The surface this binder covers, on a DUF1826 domain-containing protein from Swaminathania salitolerans, is built around the exposed edge of a β-strand. Beside that strand lie a helix offering both greasy and charged side chains, a tryptophan, and a set of largely polar loops. Our binder is a miniprotein of 64 residues.

Here is the target: MLAPEVRRAARLFLARRYGCVSYRGSLAGIEHEVTHALCGVMAPLAQDVIALARRYNAITGHEILRVRLERVVSDMCCRFHIDCLDLRLLRTYVGPGVQWSDDDGATVRQTPREAVILLKGTHDPQWAATGRILHRSPPLSTSNGAVQGRVLLTIDGTDPCPDGMSRGTVAEG

And here is the starting design: MSKKEEEFPFSSSSSSSDSDRIYVPLGGGTYALLNPNELLVRSENASEADLEWVKRIAERLRRR

Predicted starting complex, target first:
Amino acid sequence: MLAPEVRRAARLFLARRYGCVSYRGSLAGIEHEVTHALCGVMAPLAQDVIALARRYNAITGHEILRVRLERVVSDMCCRFHIDCLDLRLLRTYVGPGVQWSDDDGATVRQTPREAVILLKGTHDPQWAATGRILHRSPPLSTSNGAVQGRVLLTIDGTDPCPDGMSRGTVAEG
Amino acid sequence: MSKKEEEFPFSSSSSSSDSDRIYVPLGGGTYALLNPNELLVRSENASEADLEWVKRIAERLRRR
């Protein structure tokens, strides 16, 4: 559950129709750029993003991370999928959280509001031996009525290794 | 000698809160909640591979 000042900052982010705050670089670079992009009344949101980037870095050890904080106002990514990367961290600051399924969409499970979510992707070294989790963004609108927007954070190590020659990510085990 | 796969020898006296927990879907209708000081698995049906995977994640988080 988010602190009130973080929640308030996220609602202002959505209301101002800011674009995406996105940066790819070292953890230190992310801390600098996010602090700059989310200053003043947005600082509590910046601190939450930075704290999560630190946790993601501690888990993965990636030298280069991508942080993306975006306003989502459409039903993009509403189908169940698995990411083509090793590990992704997500948080929905405004709006409904990520849904997941372990039976190809037959059962839809809802993550708690404002929860920090960690999702294994297909490049995790233990992908084939572990549970197959699909996820999606829940639909925001079912009609031409009002569309409720989301404020979504994603953090991943976006060094693309789909070329097959690298292991993509760390296997610490 | 039953081993409770849901529990780790983490101290529950740590200052953990729900807002700091990471939600980790595992499969079989299970998920884990973790932070630097604890790992909690919600289900008896988590596979050994899923448990090993999430335990490794929790260990990395705790080291830092």

Every structure and binding effect we discuss is computed, and none has been measured.

At the start, binder Y23 pairs its backbone with target V116 and L118, while binder I22, V24 and P25 add hydrophobic contacts. The binder's G28 and G29 give backbone hydrogen bonds to target D102. On the binder's helix, W53 nestles among target L87, K120, D124, Q126 and T130, and binder I57, R60 and L61 gather around target I59. Each mutation we name is in the binder.

## Variant 1: S19L, T30V, D50E

For the S19L, T30V and D50E variant, predicted binding to the target deteriorates. Binder L19 gains contacts with target M1 and R91, V30 stays peripheral, and E50 keeps the aspartate's contacts with target T130 and G131. However, binder W53 loses its packing against target D124 and T130. That may be the cost, though we cannot assign it to one mutation.

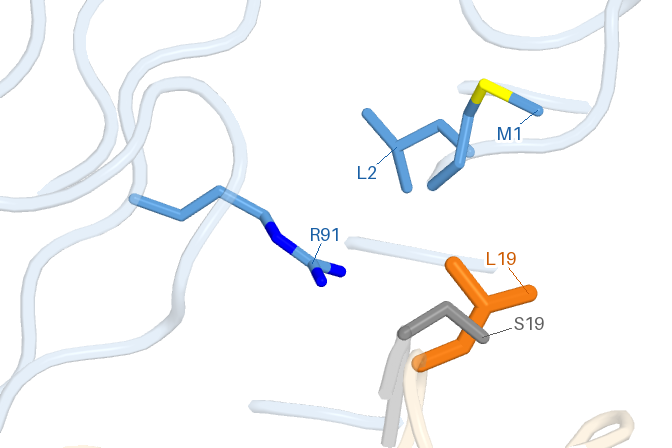
S19L beside target M1, L2 and R91, with the old side chain gray, the new one orange and target residues blue. Here and below, any dashes link polar atoms that lie close in one sampled model; the discussion ignores those that don't recur across predictions.

## Variant 2: I57L

Carrying I57L, the binder is predicted to bind like the best design so far, still our starting sequence. Either side chain rests against target I59, so this hydrophobic contact between helices seems indifferent to the change in branching.

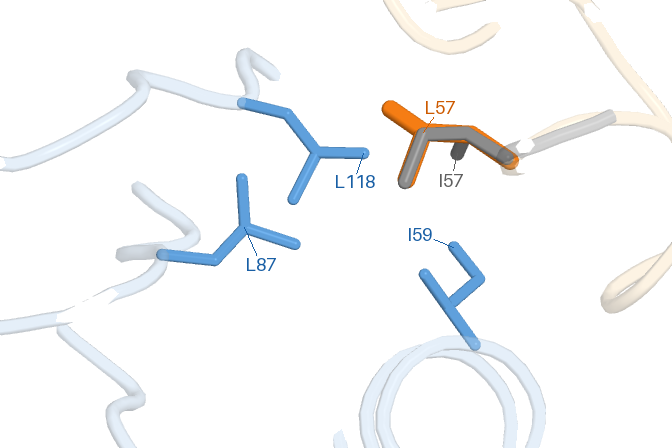
I57L with target I59, L87 and L118.

## Variant 3: P25L, D50E, R64F

The binder with P25L, D50E and R64F is expected to bind less avidly than the best design so far. Binder L25 has the amide hydrogen that proline lacks and gains a backbone bond with target L118, while binder F64 reaches target R54. But binder E50 loses the bond to target G131, Y23 trades target W100 and T111 for A115, and W53 stops packing against target D124. The losses apparently outweigh the gains.

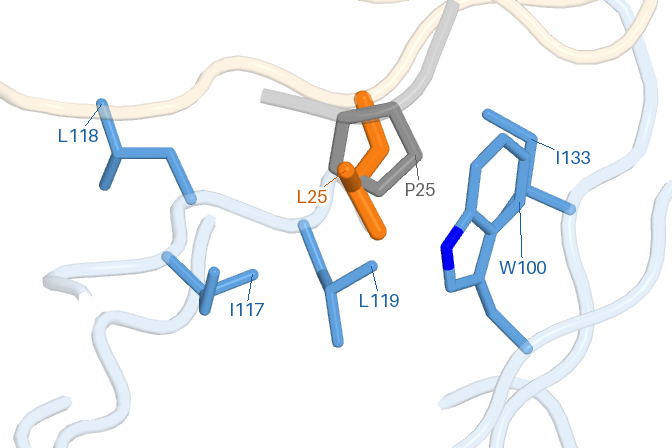
P25L among target W100, I117, L118, L119 and I133.

## Variant 4: D50Y

For the D50Y variant, computed binding deteriorates sharply. The tyrosine, on the binder's helix, keeps contact with target T130 and G131 and even adds a hydrogen bond to the T130 backbone. Yet binder W53 again loses packing against target D124 and T130. With both glutamate variants also faring worse, we can infer that this spot has trouble accommodating anything longer than aspartate.

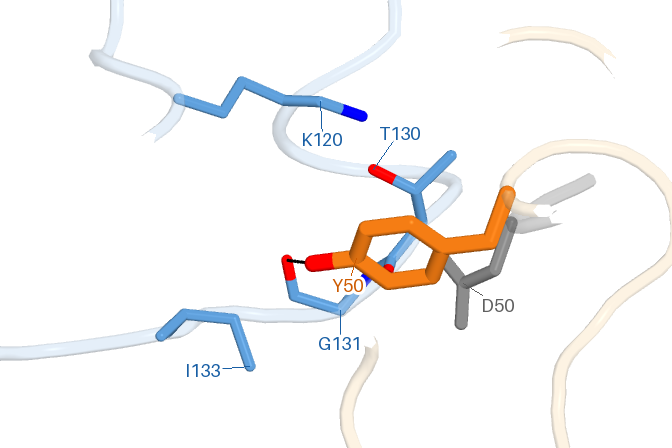
D50Y with target K120, T130, G131 and I133.

## Variant 5: D20E, R21W, T30W

Carrying D20E, R21W and T30W, the binder is modelled as binding like the best design so far. The longer E20 reaches a salt bridge with target R91, but also approaches the negative charge of target D48, and the two effects may cancel. The new tryptophans only graze target V116 and W100, as their predecessors do.

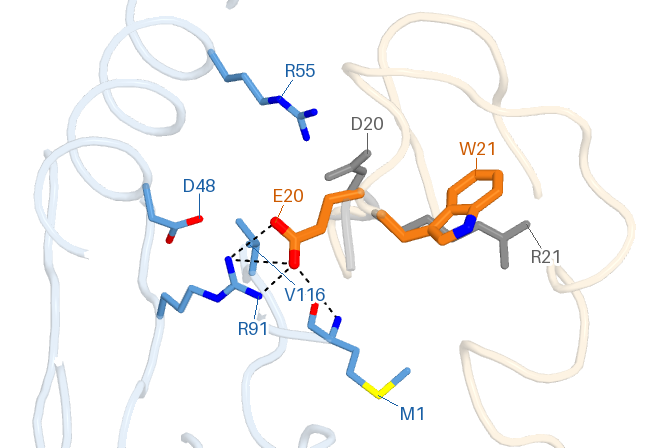
D20E and R21W near target D48, R55, R91 and V116.

## Variant 6: G27T

The binder with G27T should, by prediction, bind as avidly as the best design so far. In this loop, glycine hardly meets the target, whereas threonine leans on target G131. Meanwhile binder P25 loses target I133, and binder A49 replaces D50 against target T130. It looks like an even exchange.

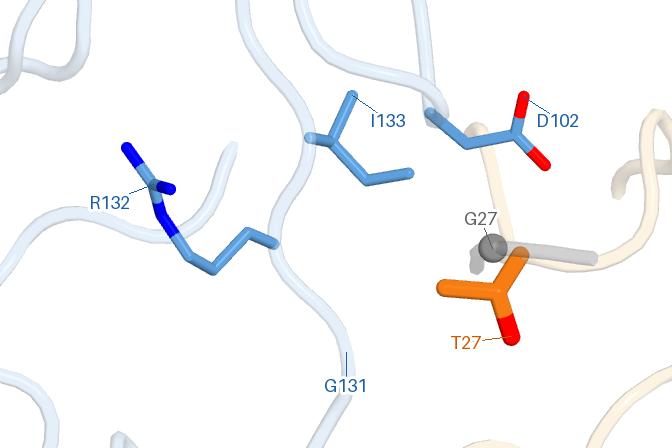
G27T beside target D102, G131, R132 and I133.

## Variant 7: A49K

For the A49K variant, predicted binding stays about the same. Lysine touches target A129 just as alanine does, and its charge finds no partner, so the longer side chain seems to add little.

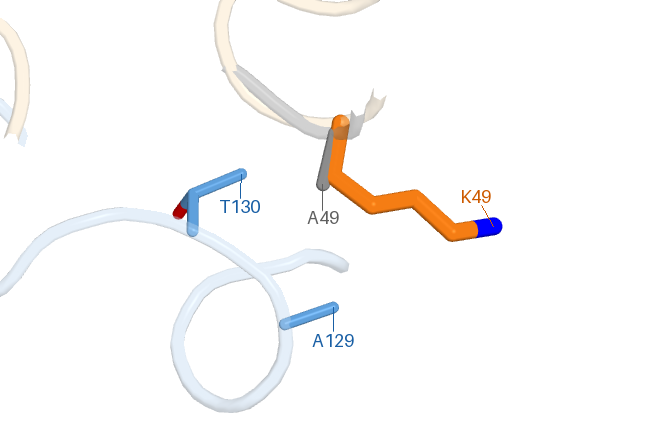
A49K next to target A129 and T130.

## Variant 8: L40Q

Carrying L40Q, the binder is expected to match the best design so far. This position on the binder's third strand has no lasting contact with the target in either form. Binder P36 picks up target R55, without evident benefit.

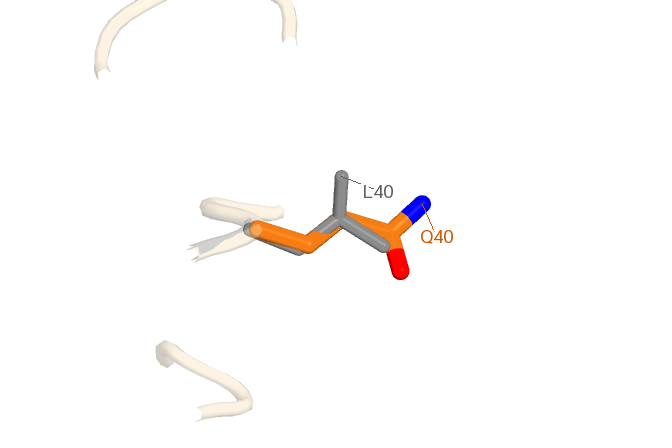
L40Q, with no target residue near enough to draw.

## Variant 9: S19E, D20E, R21P

The binder with S19E, D20E and R21P is predicted to bind as avidly as the best design so far. Binder E20 again sits between attraction to target R91 and repulsion from target D48, and also bonds to the backbone of target M1. Binder E19 and P21 make little or no contact, and L61 loses target R55. We still keep the starting design.

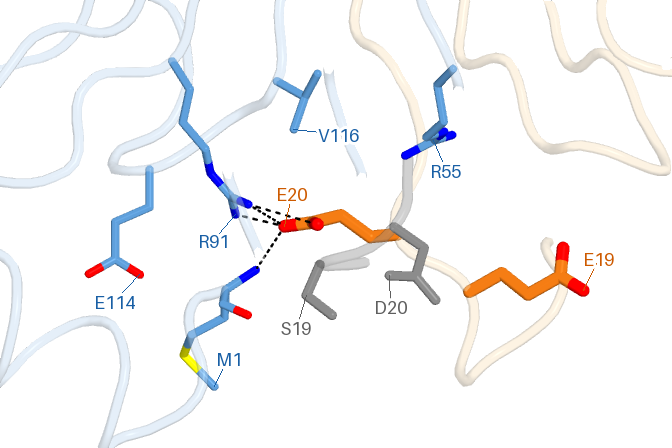
D20E and S19E with target M1, R55, R91, E114 and V116.

## Variant 10: G27P

For the G27P variant, computed binding to the target improves. Where glycine only brushes the surface, proline lies against both target G131 and I133. The neighbours adjust: binder Y31 gains packing and a hydrogen bond with target W100, Y23 exchanges target W100 and T111 for A115, and P25 lets go of target I133.

Why would proline help when threonine does not? Its ring reaches target I133 and also restricts the backbone, plausibly holding the loop in a shape that fits. We carry G27P forward.

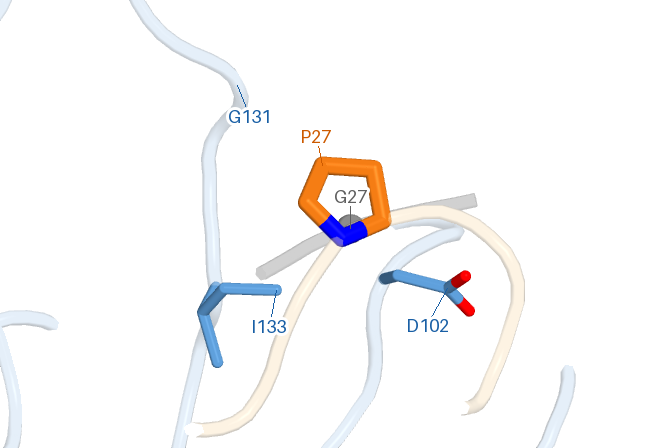
G27P beside target D102, G131 and I133.

## Variant 11: G29W, W53V, L61E

Carrying G29W, W53V and L61E, the binder is predicted to bind far worse than the best design so far. Valine cannot span the site that binder W53 fills: it keeps target Q126 but loses L87, K120 and the hydrogen bond to D124. Binder W29 gives up the backbone bond to target D102 and meets R109 instead. A new salt bridge from binder E61 to target R55 does not compensate. Losing the large indole is a likely cause, though it is not isolated here.

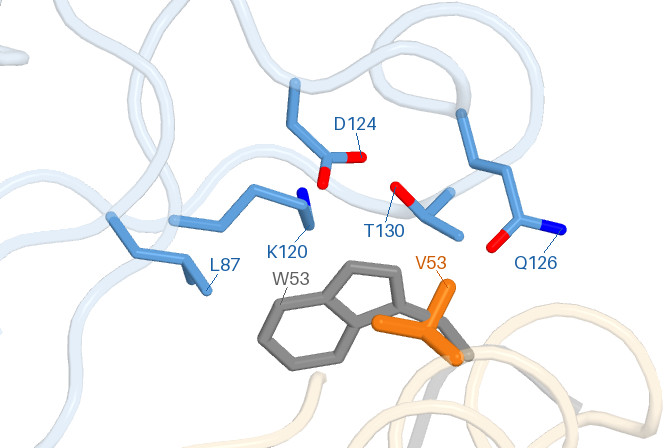
W53V among target L87, K120, D124, Q126 and T130.

## Variant 12: P9N, D20E, Y31H

The binder with P9N, D20E and Y31H should, by prediction, bind more avidly than the best design so far. Binder E20 forms its salt bridge with target R91, still close to D48, and binder S17 and D18 add backbone hydrogen bonds to target R55. Position 9 stays off the interface, while H31 gives up the tyrosine's contacts with target W100, Q110, T111 and P112.

A better anchored loop could explain the gain, but D20E also appears in two neutral variants, so it cannot take sole credit. We carry all three mutations forward.

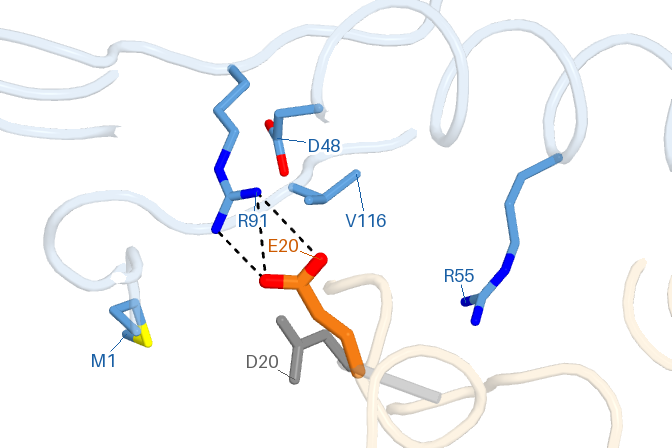
D20E with target M1, D48, R55, R91 and V116.

## Variant 13: E6Q, R21K, R60K

For the E6Q, R21K and R60K variant, modelled binding is essentially unchanged. Binder position 6 makes no steady contact, K21 skims target V116, and K60 takes over the arginine's packing against target I59. The bond from binder S17 to target R55 disappears at no apparent cost.

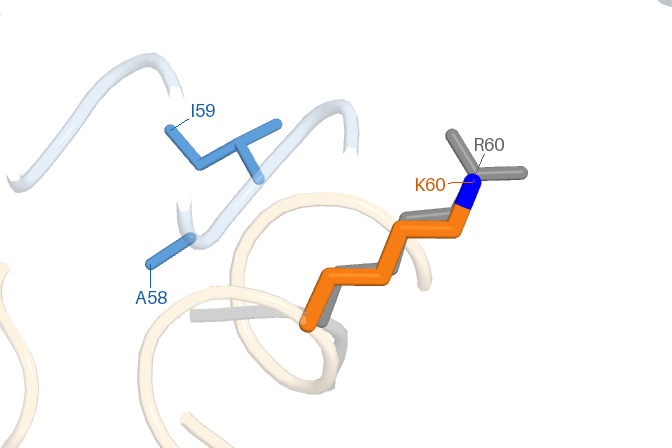
R60K beside target A58 and I59.

## Variant 14: T30S, S43I, R60K

Carrying T30S, S43I and R60K, the binder is expected to bind worse than the best design so far. Binder K60 still meets target I59, position 30 remains marginal, and loop position 43 stays off the interface. Binder S17 loses its bond to target R55, but the previous variant tolerates that, so the contacts do not explain this decline.

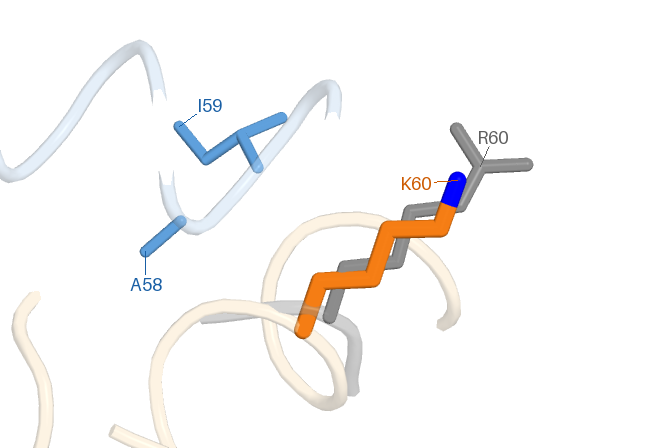
R60K with target A58 and I59.

## Variant 15: V24I, L39K, R60K

The binder with V24I, L39K and R60K is predicted to bind less avidly than the best design so far. Binder I24 and K60 preserve contacts with target L118 and I59, respectively, and position 39 has no steady partner. The binder's loop rearranges, though: S19 gains a bond to target R91 and E20 leaves target D48, but S17 and D18 both lose target R55. That double loss may matter, whichever mutation causes it.

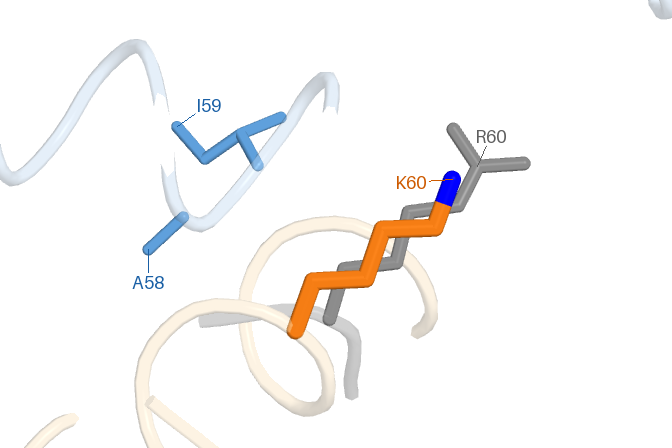
R60K next to target A58 and I59.

## Variant 16: E20Y, T30K, D50Y

For the E20Y, T30K and D50Y variant, predicted binding deteriorates greatly. Binder Y20 bonds to target D48 and lies against A51 and L52, but forfeits the salt bridge to target R91 and the backbone bond to R55. Binder S17 and D18 release that same R55, while K30 stays peripheral. Binder Y50 trades the bond to target G131 for packing against T130 and I133. D50Y is already very costly alone, so we cannot tell how much E20Y adds.

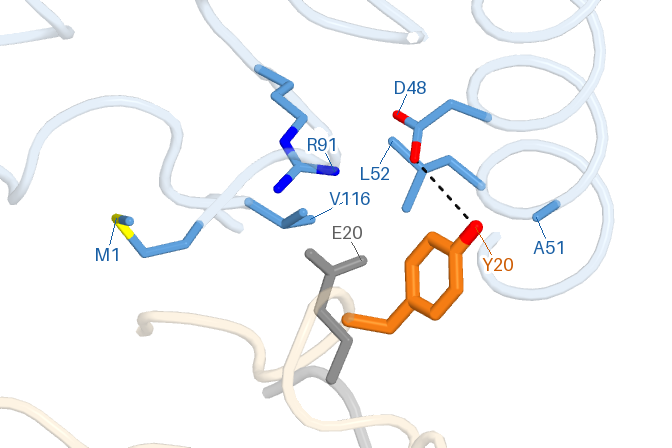
E20Y among target D48, A51, L52 and R91.

## Variant 17: R21Y

Carrying R21Y, the binder is computed to bind like the best design so far. Tyrosine, like arginine, only grazes target V116. Tryptophan, proline and lysine here also occur in neutral variants, suggesting that the target asks little of this side chain.

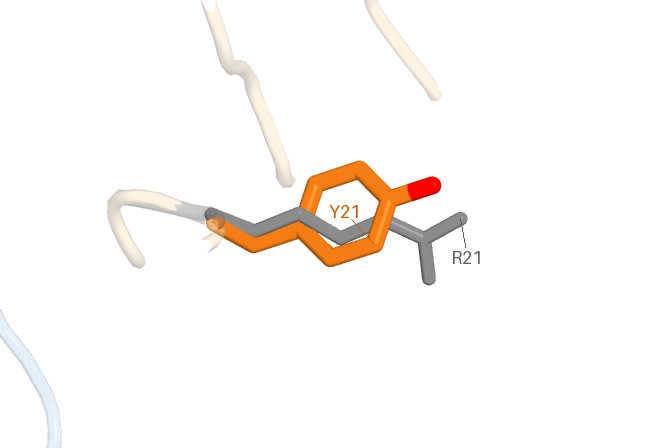
R21Y, with no target residue close enough to show.

## Variant 18: T30S

The binder with T30S is expected to bind as avidly as the best design so far. With or without its methyl group, this strand residue scarcely reaches target W100. For variant 14, suspicion therefore shifts to S43I or to the combination of mutations.

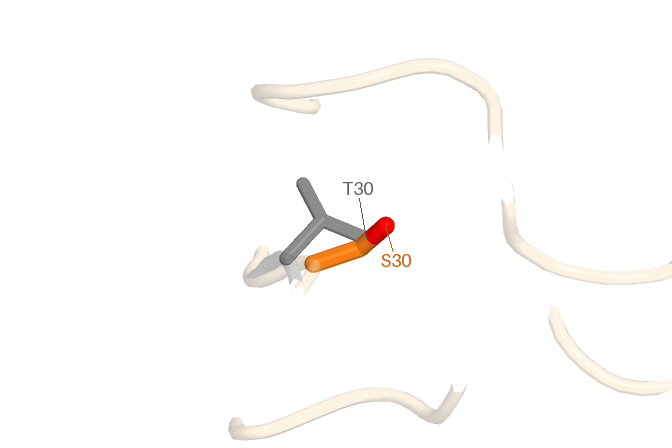
T30S, with no target residue within drawing range.

## Variant 19: L26Y, G29M, P36K

For the L26Y, G29M and P36K variant, modelled binding deteriorates steeply. Binder Y26 remains at the margin, and M29 keeps the backbone bond to target D102 while adding contact with R109. Binder K36 loses the proline's packing against target R55, as does L61, although binder I22 gains it. Replacing a glycine and a proline may disturb the binder's backbone shape, but the contacts single out no cause.

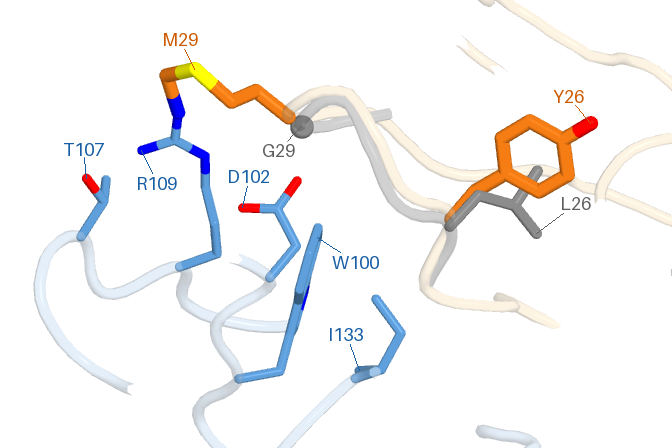
G29M and L26Y near target W100, D102, R109 and I133.

## What the target asks for

The best design overall is variant 12, which carries P9N, D20E, G27P and Y31H. It is predicted to bind far better than the start, with a confidently modelled interface.

Here is its sequence: MSKKEEEFNFSSSSSSSDSERIYVPLPGGTHALLNPNELLVRSENASEADLEWVKRIAERLRRR

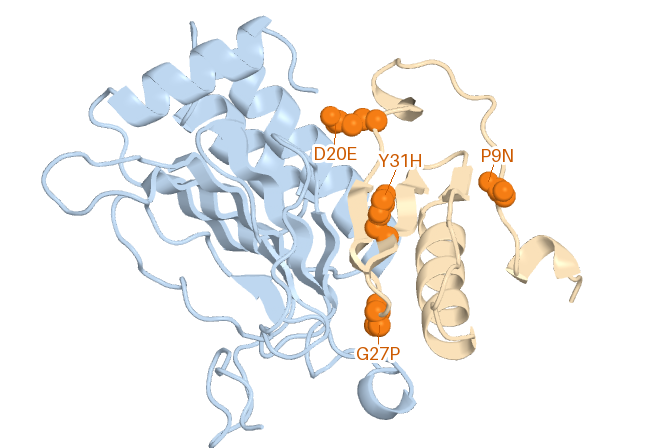
The whole final complex, with the target pale blue, the binder pale orange and the side chains that differ from the start as orange spheres.

The predictions favor a binder strand, I22 through P25, that pairs with the backbone of target V116 and L118 and covers the surrounding surface with hydrophobic and aromatic side chains. In the following turn they favor proline at 27, against target G131 and I133, the only mutation that helps on its own. Binder G28 and G29 bond to target D102, and both variants with a bulky residue at 29 fare much worse, albeit alongside other mutations.

On the binder's helix, they favor a short aspartate at 50, tryptophan at 53, and aliphatic surface at 57, 60 and 61 around target I59. In the loop before the strand, glutamate at 20 pairs with target R91 while the backbone at 17, 18 and 20 holds target R55, an arrangement supported only as part of a combination. Binder positions 21, 30 and 49 appear permissive.

What the predictions discourage is enlarging position 50 and, less certainly, shrinking W53, adding bulk at 29 or loosening the hold on target R55. An extra contact is worth having only if the contacts that carry the interface stay in place.